Scientist: The target is a bacterial CENP-V/GFA domain-containing protein: MAYSIQCQCGRVQGRVNHPKNINRVTCYCRDCQAFANFLGRSAEILDPQGGTEIVQMLPKHISFDQGAEYLACMRLTESGLLRWYTTCCNTPIGNTLPSHKMSFVGVVHNCLESSDITLDELCTSESAHVNTAGAKGDPKPKPAGQVKAIIRNLLMILKARIDGSYQQTPFFEVGSGLPITTPKILSSQEYEELMNTV

The starting nanobody, numbered sequentially along its chain, is: QLQLVETGGGLVKPGGSLRLSCVVSGFDISKRRLAWVRQAPGKELEWVSSINAKNGSPQYEDSVKGRFTISTDNAKNTLYLQMSSLKPEDTAVYYCARVGTTLPPSYYWGQGTQVTVSS

Folding the sequences together gives this model.
């Protein structure tokens, strides 16, 4: 079973192949909000309280059929996640942990195309609400499912490290373990300016 | 350097007990959630127990409730798993892991320690 990945303009196309053990989360952290602003697409990415809907899975389930040359990544700081997007139309794709050996991708909902309730079939649990202290407005969303999501991700990442499947990824080069493109890392000034918009 | 080192595994008869230790260096466990996970031969990885080291609140997988006790000694930066009434199905490699309390979490784990329950 596969789902489509598409950027907004259609130049980047891919698939989510036979996913297992996926998590659905809504993340309210200020870094996710900052990334939406970096792309200039916060109205399309964020819900009214600043949440980003993310589908977390192993990168081995993702392949790009078309337009991979338009993929780019950035980090808000040198210690941050790799945040993947398309340069052709600034569509968010997903966030990976900085090490290829930590096999994880949080796919941002904007690039997922589903023609039915199939996304609900992929997500075997209700969406977790995480980092809710960062939400805009009051009352803050009630945190839900964060510990469960964290533990499920641990099991996923550890299994992929033990069995070697972390090497199956569209985001990192085999052998070197470097991202397939050089990340843009914001300067301190760029970071401060961006975070002021959050 | 971040390190988690598990010890205390071994061979034990059914009904026996073992205490696993996980000595942590490179970070303060008192601000983290810590977990024990295990993998039996030919099986999927399984969460066993976790603890929020800040407040000592434990959680257990149903099959180990009442038999296993997770705890921390924050002064020694050490996580424990006391295992009692061991069964052959508890045979596995046991890993201790750090999981953060925020997302995206940072994850670290040890190399594991073998527990074998056999007559």
């Amino acid at each position: 079973m596969a789902y489509s990945i598409q950027c907004q303009c259609g130049r980047v196309q891919g698939r989510v192949n036979h996913p297992k053990n996926i998590n659905r989360v809504t993340c309210y952290c200020r870094d996710c909000q900052a990334f939406a602003n970096f792309l200039g697409r916060s109205a399309e990415i964020l819900d009214p309280q600043g949440g980003t809907e993310i589908v977390q899975m192993l990168p081995k389930h993702i392949s790009f059929d078309q337009g991979a040359e338009y993929l780019a990544c950035m980090r808000l700081t040198e210690s941050g996640l790799l945040r993947w997007y398309t340069t052709c139309c600034n569509t968010p794709i997903g966030n990976t942990l900085p090490s290829h050996k930590m096999s994880f991708v949080g796919v941002v909902h904007n690039c997922l195309e589903s023609s039915d309730i199939t996304l609900d079939e992929l997500c075997t649990s209700e969406s977790a609400h995480v980092n809710t202290a960062g939400a805009k407005g009051d009352p803050k969303p009630k945190p839900a499912g964060q510990v469960k999501a964290i533990i499920r991700n641990l099991l996923m990442i550890l299994k992929a490290r033990i069995d070697g499947s972390y090497q199956q990824t569209p985001f990192f080069e085999v052998g070197s373990g470097l991202p397939i493109t050089t990340p843009k890392i914001l300067s301190s000034q760029e970071y401060e300016e961006l975070m002021n918009t959050v | 350097q971040l390190q988690l080192v598990e010890t205390g595994g071994g061979l034990v008869k059914p009904g026996g007990s073992l205490r696993l230790s996980c000595v942590v260096s490179g970070f303060d466990i008192s601000k983290r959630r810590l977990a024990w996970v295990r993998q039996a031969p030919g099986k999927e990885l399984e969460w066993v127990s976790s603890i929020n080291a800040k407040n000592g609140s434990p959680q257990y997988e149903d099959s180990v409730k009442g038999r296993f006790t997770i705890s921390t000694d924050n002064a020694k930066n050490t996580l424990y798993l006391q295992m009692s009434s061991l069964k052959p199905e508890d045979t596995a490699v046991y890993y201790c892991a750090r999981v953060g309390t925020t997302l995206p979490p940072s994850y670290y784990w040890g190399q594991g320690t073998q527990v074998t329950v056999s007559s």

All structures and binding outcomes here are computed predictions, not measurements. What does G100E + Y107D do in the binder's CDR3 loop?

Colleague: Gly100 grazes target Ile150, while Tyr107 hydrogen-bonds to that residue's backbone and lies against target Ile150, Asn153, Leu154 and Ile157. The predicted effect is negative, and no reliable complex emerges. Acidic side chains may suit this largely hydrophobic helix poorly, though neither mutation is isolated.

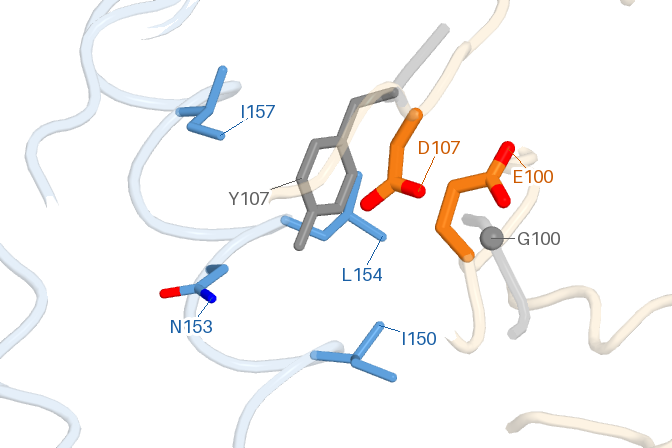
Y107D + G100E beside target Ile150, Asn153, Leu154 and Ile157, with old side chains gray, new ones orange and target residues blue. Each close-up shows one of several predicted models, with close polar atoms joined by dashes; only those that persist from model to model count as bonds in the text.

Scientist: What about A97Y + T102S + P104I, also in CDR3?

Colleague: Ala97 contacts target Leu154, Thr102 skims target Asn131, Gln146 and Ile150, and Pro104 rests on target Leu81. This design is predicted to weaken binding. Its placement is uncertain; tyrosine might crowd the helix, or losing proline might loosen the loop.

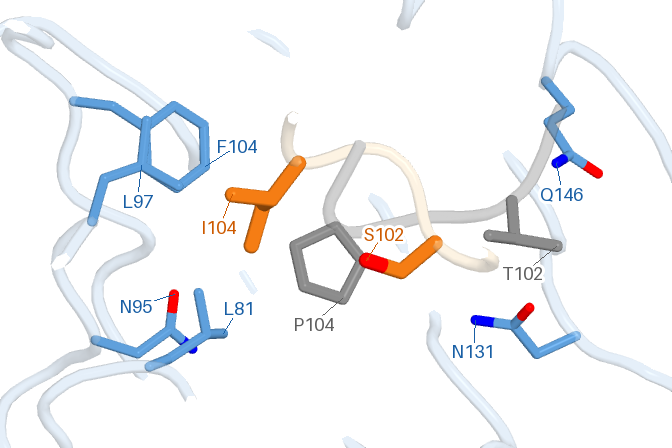
P104I + T102S near target Leu81, Phe104, Asn131 and Gln146.

Scientist: And A35M + A97I + V99A?

Colleague: Ala35 in CDR1 lightly touches target Ile151 and Leu154, Ala97 meets Leu154, and Val99 contacts both plus target Ile150. The result is a predicted loss, with no dependable pose. Redistributing bulk may spoil the fit even though every side chain stays hydrophobic.

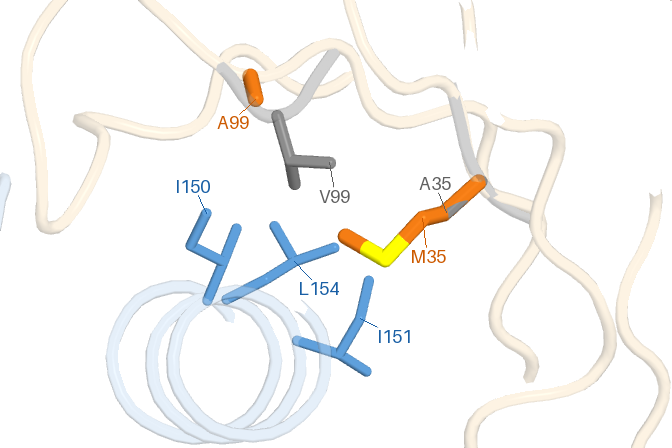
V99A + A35M overlaid on the parent's pose, with target Ile150, Ile151 and Leu154.

Scientist: How does V99G + L103G fare?

Colleague: Val99 sits on that helix, while Leu103 contacts target Val130 and Ile150 and makes a backbone hydrogen bond to target Asn131. The pair is predicted to impair binding, so the starting design remains the parent. The binder cannot be placed confidently, perhaps because two glycines remove packing and make CDR3 too flexible.

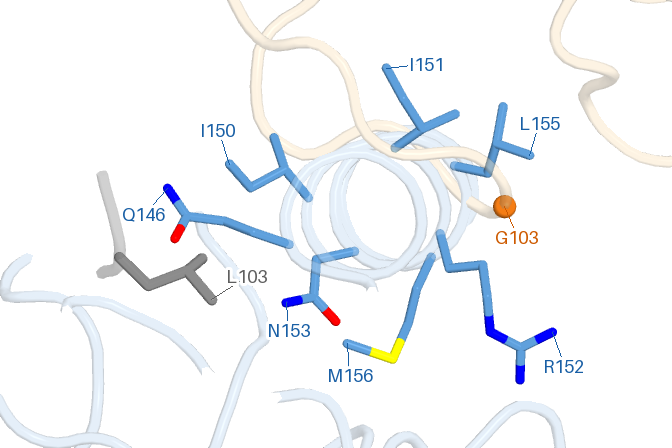
L103G overlaid on the parent's pose, with target Gln146, Ile150 and Asn153.

Scientist: What if L103S alone replaces that leucine against target Val130 and Ile150?

Colleague: The modelled interaction gets stronger, and this becomes the parent. Ser103 contacts target Cys27, while binder Val99 loses target Leu154 and binder Thr101 loses its backbone hydrogen bond to target Gln146. A small polar residue may let the loop settle differently, but the contacts don't clearly explain the gain.

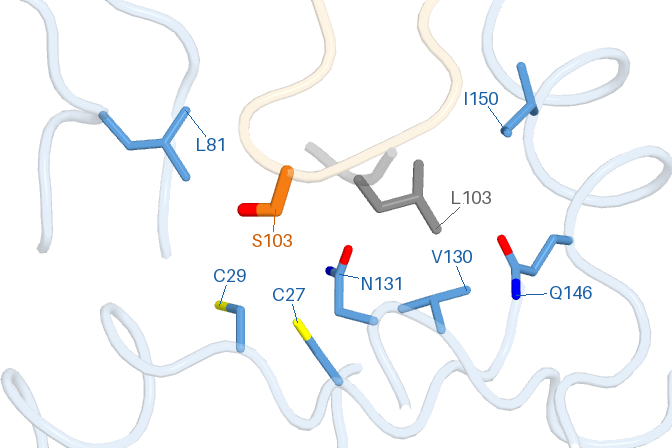
L103S among target Cys27, Val130, Asn131 and Ile150.

Scientist: What does Y107S do on that parent?

Colleague: Tyr107 still spans target Ile150, Asn153, Leu154 and Ile157, with its hydrogen bond to the backbone. The predicted effect is negative, leaving no trustworthy pose. In this version of the loop, the ring's broad contact seems to matter.

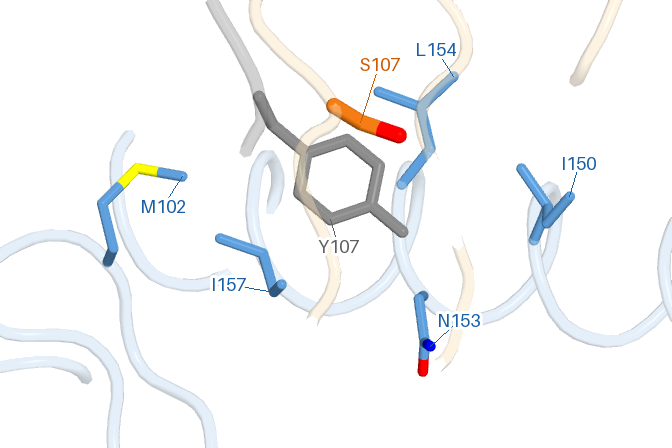
Y107S beside target Ile150, Asn153, Leu154 and Ile157.

Scientist: And T102D?

Colleague: Thr102 has no persistent target contact in this parent. The mutation brings a predicted gain and is kept. Asp102 finds no steady partner either, but binder Pro105 gains target Leu81, and Tyr107 gains target Leu97 while losing its hydrogen bond. The benefit may be indirect, through loop position.

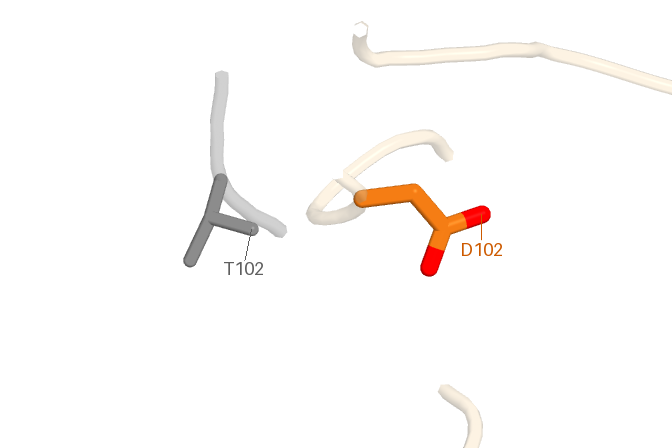
T102D with the old binder overlaid on the new pose and no target residue close enough to draw.

Scientist: What happens with T101Q + P105A?

Colleague: Thr101 rests against target Ile150, and Pro105 against target Leu81. The modelled interaction gets weaker. Gln101 makes a backbone hydrogen bond to target Gln146, but Ala105 only brushes target Leu97, which Tyr107 no longer contacts. Losing proline's packing and rigidity may outweigh the new bond.

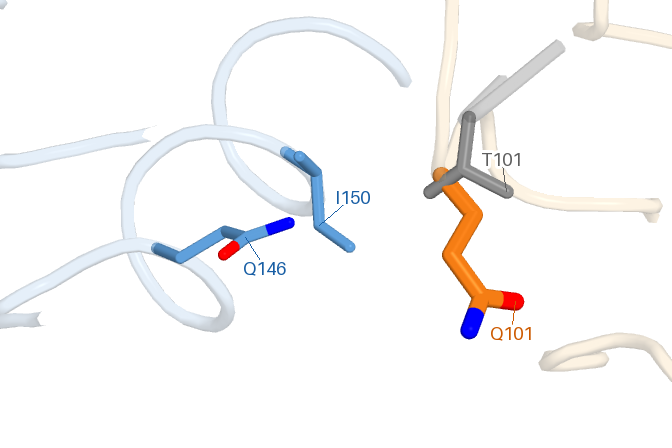
T101Q beside target Gln146 and Ile150.

Scientist: How about S103E?

Colleague: Ser103 now just reaches target Asp31. Predicted binding is essentially unchanged, so serine stays. Glu103 puts a like charge near Asp31, and binder Tyr107 loses target Leu97. Neither carries an evident cost, which the contacts leave unexplained.

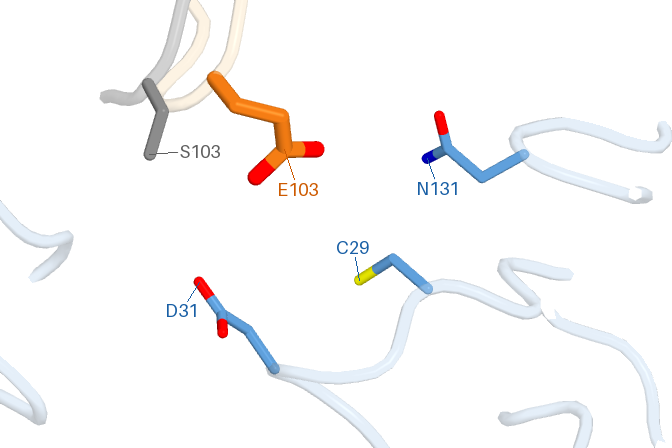
S103E near target Cys29, Asp31 and Asn131.

Scientist: What does R33L + P104E give?

Colleague: Arg33 in CDR1 leans on target Val147, and Pro104 on target Gly80 and Leu81. The pair is predicted to improve binding and is carried forward. Leu33 only grazes target Ile150, and Glu104 has no stable partner. However, binder Pro105 gains target Pro98, while binder Ser106 and Tyr108 take over target Met102 from binder Trp109. That rearrangement may explain the gain, but neither mutation can be credited alone.

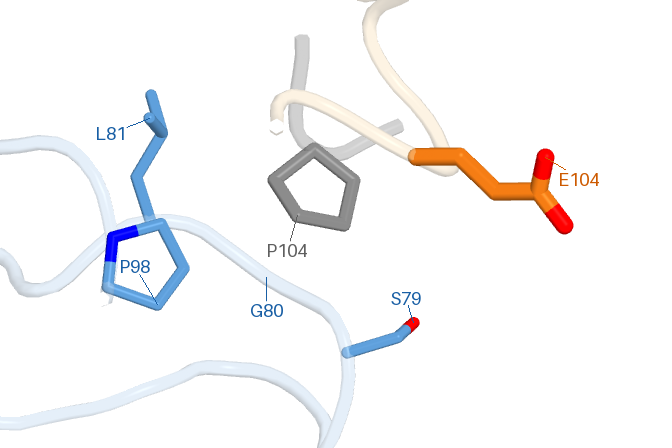
P104E near target Ser79, Gly80, Leu81 and Pro98.

Scientist: And S50F + D102H?

Colleague: Ser50 in CDR2 skims target Ile151, and Asp102 lightly touches target Cys29, Asp31 and Asn131. The predicted effect is about neutral, and the parent stays. Phe50 contacts target Ile150, while His102 meets Cys29 and Asp31, hydrogen-bonding to the latter. Added contacts need not help, possibly because crowding or displacing water from polar groups offsets them.

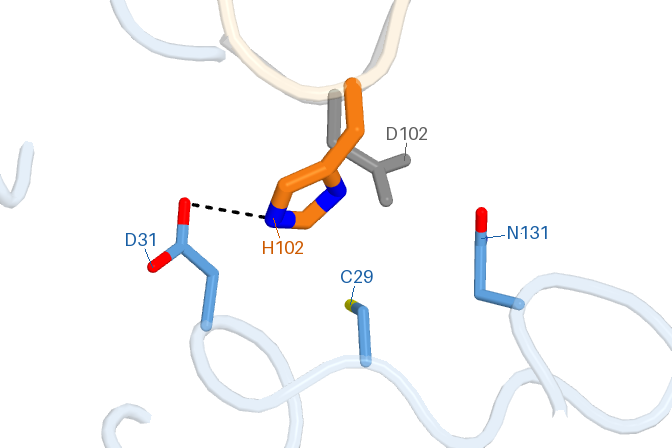
D102H beside target Cys29, Asp31 and Asn131.

Scientist: What about P105L + S106T + Y107N?

Colleague: Pro105 contacts target Gly80, Leu81 and Pro98, Ser106 meets target Met102, and Tyr107 covers target Leu97, Asn153, Leu154 and Ile157. There is a large predicted loss, and no credible arrangement emerges. Changing three adjacent contact residues probably disrupts the loop's shape, though their shares are unknown.

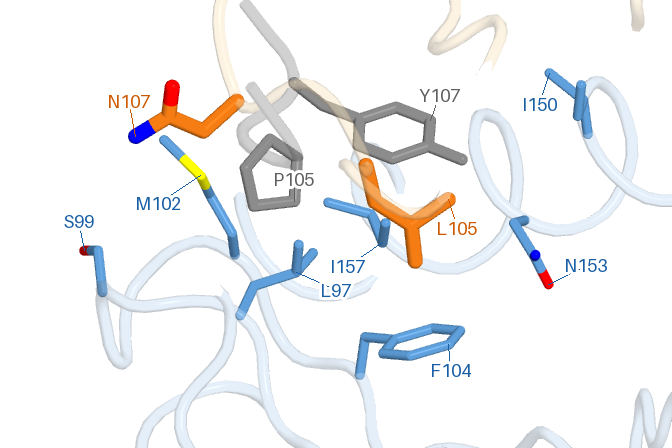
P105L + Y107N overlaid on the parent's pose, with target Leu97, Met102, Asn153 and Ile157.

Scientist: How does L33R + D102T + Y107S compare?

Colleague: Leu33 has only glancing contact with target Ile150, as Asp102 does with target Cys29, Asp31 and Asn131. Tyr107 bridges target Leu97 and the helix. This design is predicted to strengthen binding and becomes the parent.

Arg33 regains target Val147. Thr102 nestles against target Val130, Gln146 and Ile150 and hydrogen-bonds to Asn131, plausibly suiting threonine's mix of methyl and hydroxyl groups. Ser107 contacts target Leu154. Binder Val99 gains target Ile151, and Pro105 trades target Leu81 and Pro98 for Phe104. Since Y107S alone is a predicted loss in an earlier parent, its effect apparently depends on the surrounding residues.

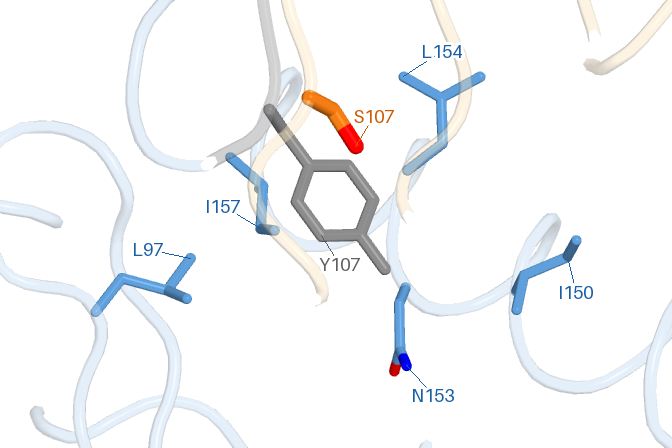
Y107S beside target Leu97, Ile150, Asn153, Leu154 and Ile157.

Scientist: What does T102K do there?

Colleague: It replaces the threonine held among target Val130, Asn131, Gln146 and Ile150. The modelled interaction gets much weaker, with no reliable placement. A long, positively charged side chain probably fits that space poorly.

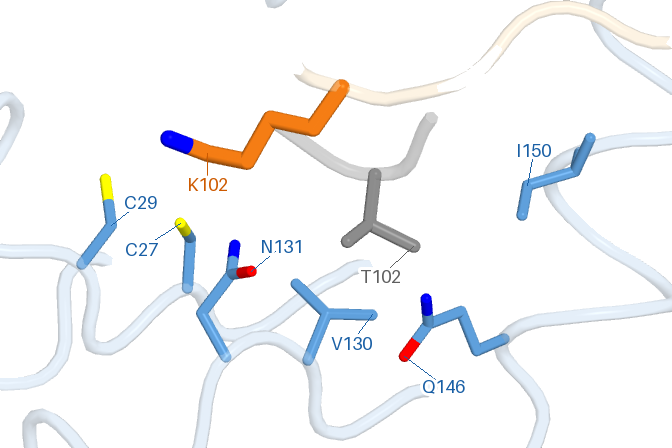
T102K among target Val130, Asn131, Gln146 and Ile150.

Scientist: And V99I?

Colleague: Val99 contacts target Ile150, Ile151 and Leu154. The predicted effect is negative. Ile99 keeps Ile150 and Leu154 but loses Ile151, suggesting that even one extra carbon upsets the fit.

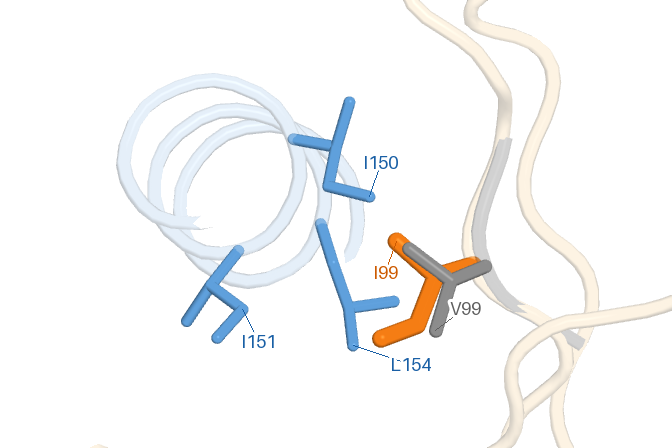
V99I against target Ile150, Ile151 and Leu154.

Scientist: What happens with N52R + P105E?

Colleague: Asn52 in CDR2 has no consistent target contact, while Pro105 lies against target Leu97 and Phe104. The pair is predicted to impair binding severely, and the complex is uncertain. Putting a charge against those hydrophobic residues is a plausible cause, although Arg52 may contribute.

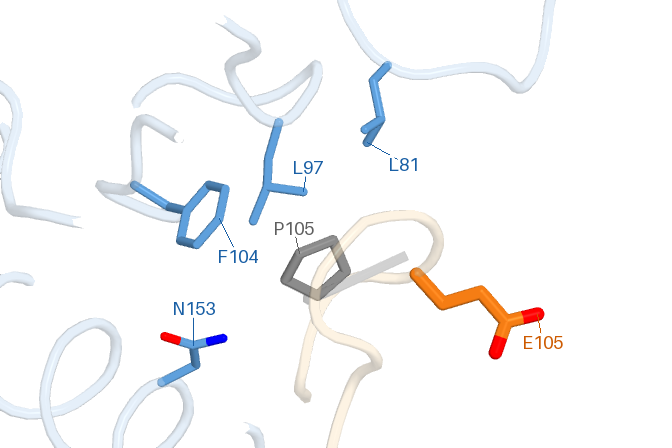
P105E overlaid on the parent's pose, with target Leu81, Leu97, Phe104 and Asn153.

Scientist: How about S50L?

Colleague: Ser50 sits just within reach of target Ile151. The mutation gives a predicted loss and is dropped. Leu50 merely brushes target Val147 and Ile150. Binder Arg33 shifts from Val147 to Ile150, binder Gln59 picks up Val147, and binder Val37 gains target Leu154. Meanwhile Val99 loses target Ile151, and Thr102 loses its hydrogen bond to target Asn131. Leucine may nudge the binder away from useful CDR3 contacts.

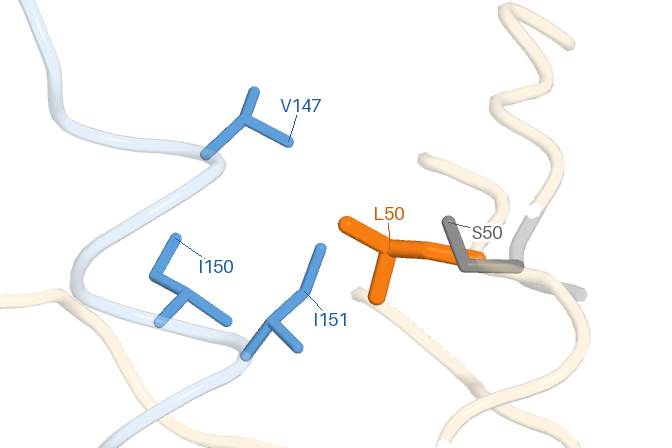
S50L near target Val147, Ile150 and Ile151.

Scientist: Which design ranks best overall?

Colleague: The one produced by L33R + D102T + Y107S. With positions 33 and 102 restored, it differs from the start by L103S + P104E + Y107S, and its predicted binding is far better.

Its sequence is: QLQLVETGGGLVKPGGSLRLSCVVSGFDISKRRLAWVRQAPGKELEWVSSINAKNGSPQYEDSVKGRFTISTDNAKNTLYLQMSSLKPEDTAVYYCARVGTTSEPSSYWGQGTQVTVSS

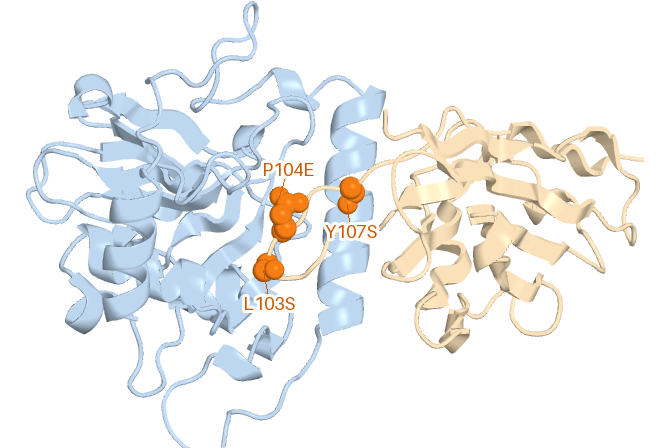
The final complex, with the target pale blue, the binder pale orange and side chains that differ from the start as orange spheres.

Scientist: What does this target want from a binder?

Colleague: The predictions favor closely fitted hydrophobic cover for its helix. In the binder's framework, Val37, Leu45, Trp47, Tyr95 and Trp109 together cover target Ile151, Leu155, Ile157, Leu158, Arg161 and Ile162, while binder Glu44 forms a salt bridge with target Lys159. These positions are never varied, so their importance is inferred from contacts. Binder Arg33 adds contact with target Val147.

In CDR3, the predictions favor small Ala97 and compact Val99 against the helix, Thr102 for packing and hydrogen bonding, and Pro105 against target Leu97 and Phe104. Polar Ser103 is preferred over leucine, Glu104 rests on target Leu81, and Ser106 and Tyr108 meet target Met102. Serine at 107 is favored only in the final combination.

They argue against lysine at 102, leucine at 50 and isoleucine at 99, and against the combinations that enlarge Ala97, shrink Val99, replace Pro105 or put acidic residues at 100 and 107.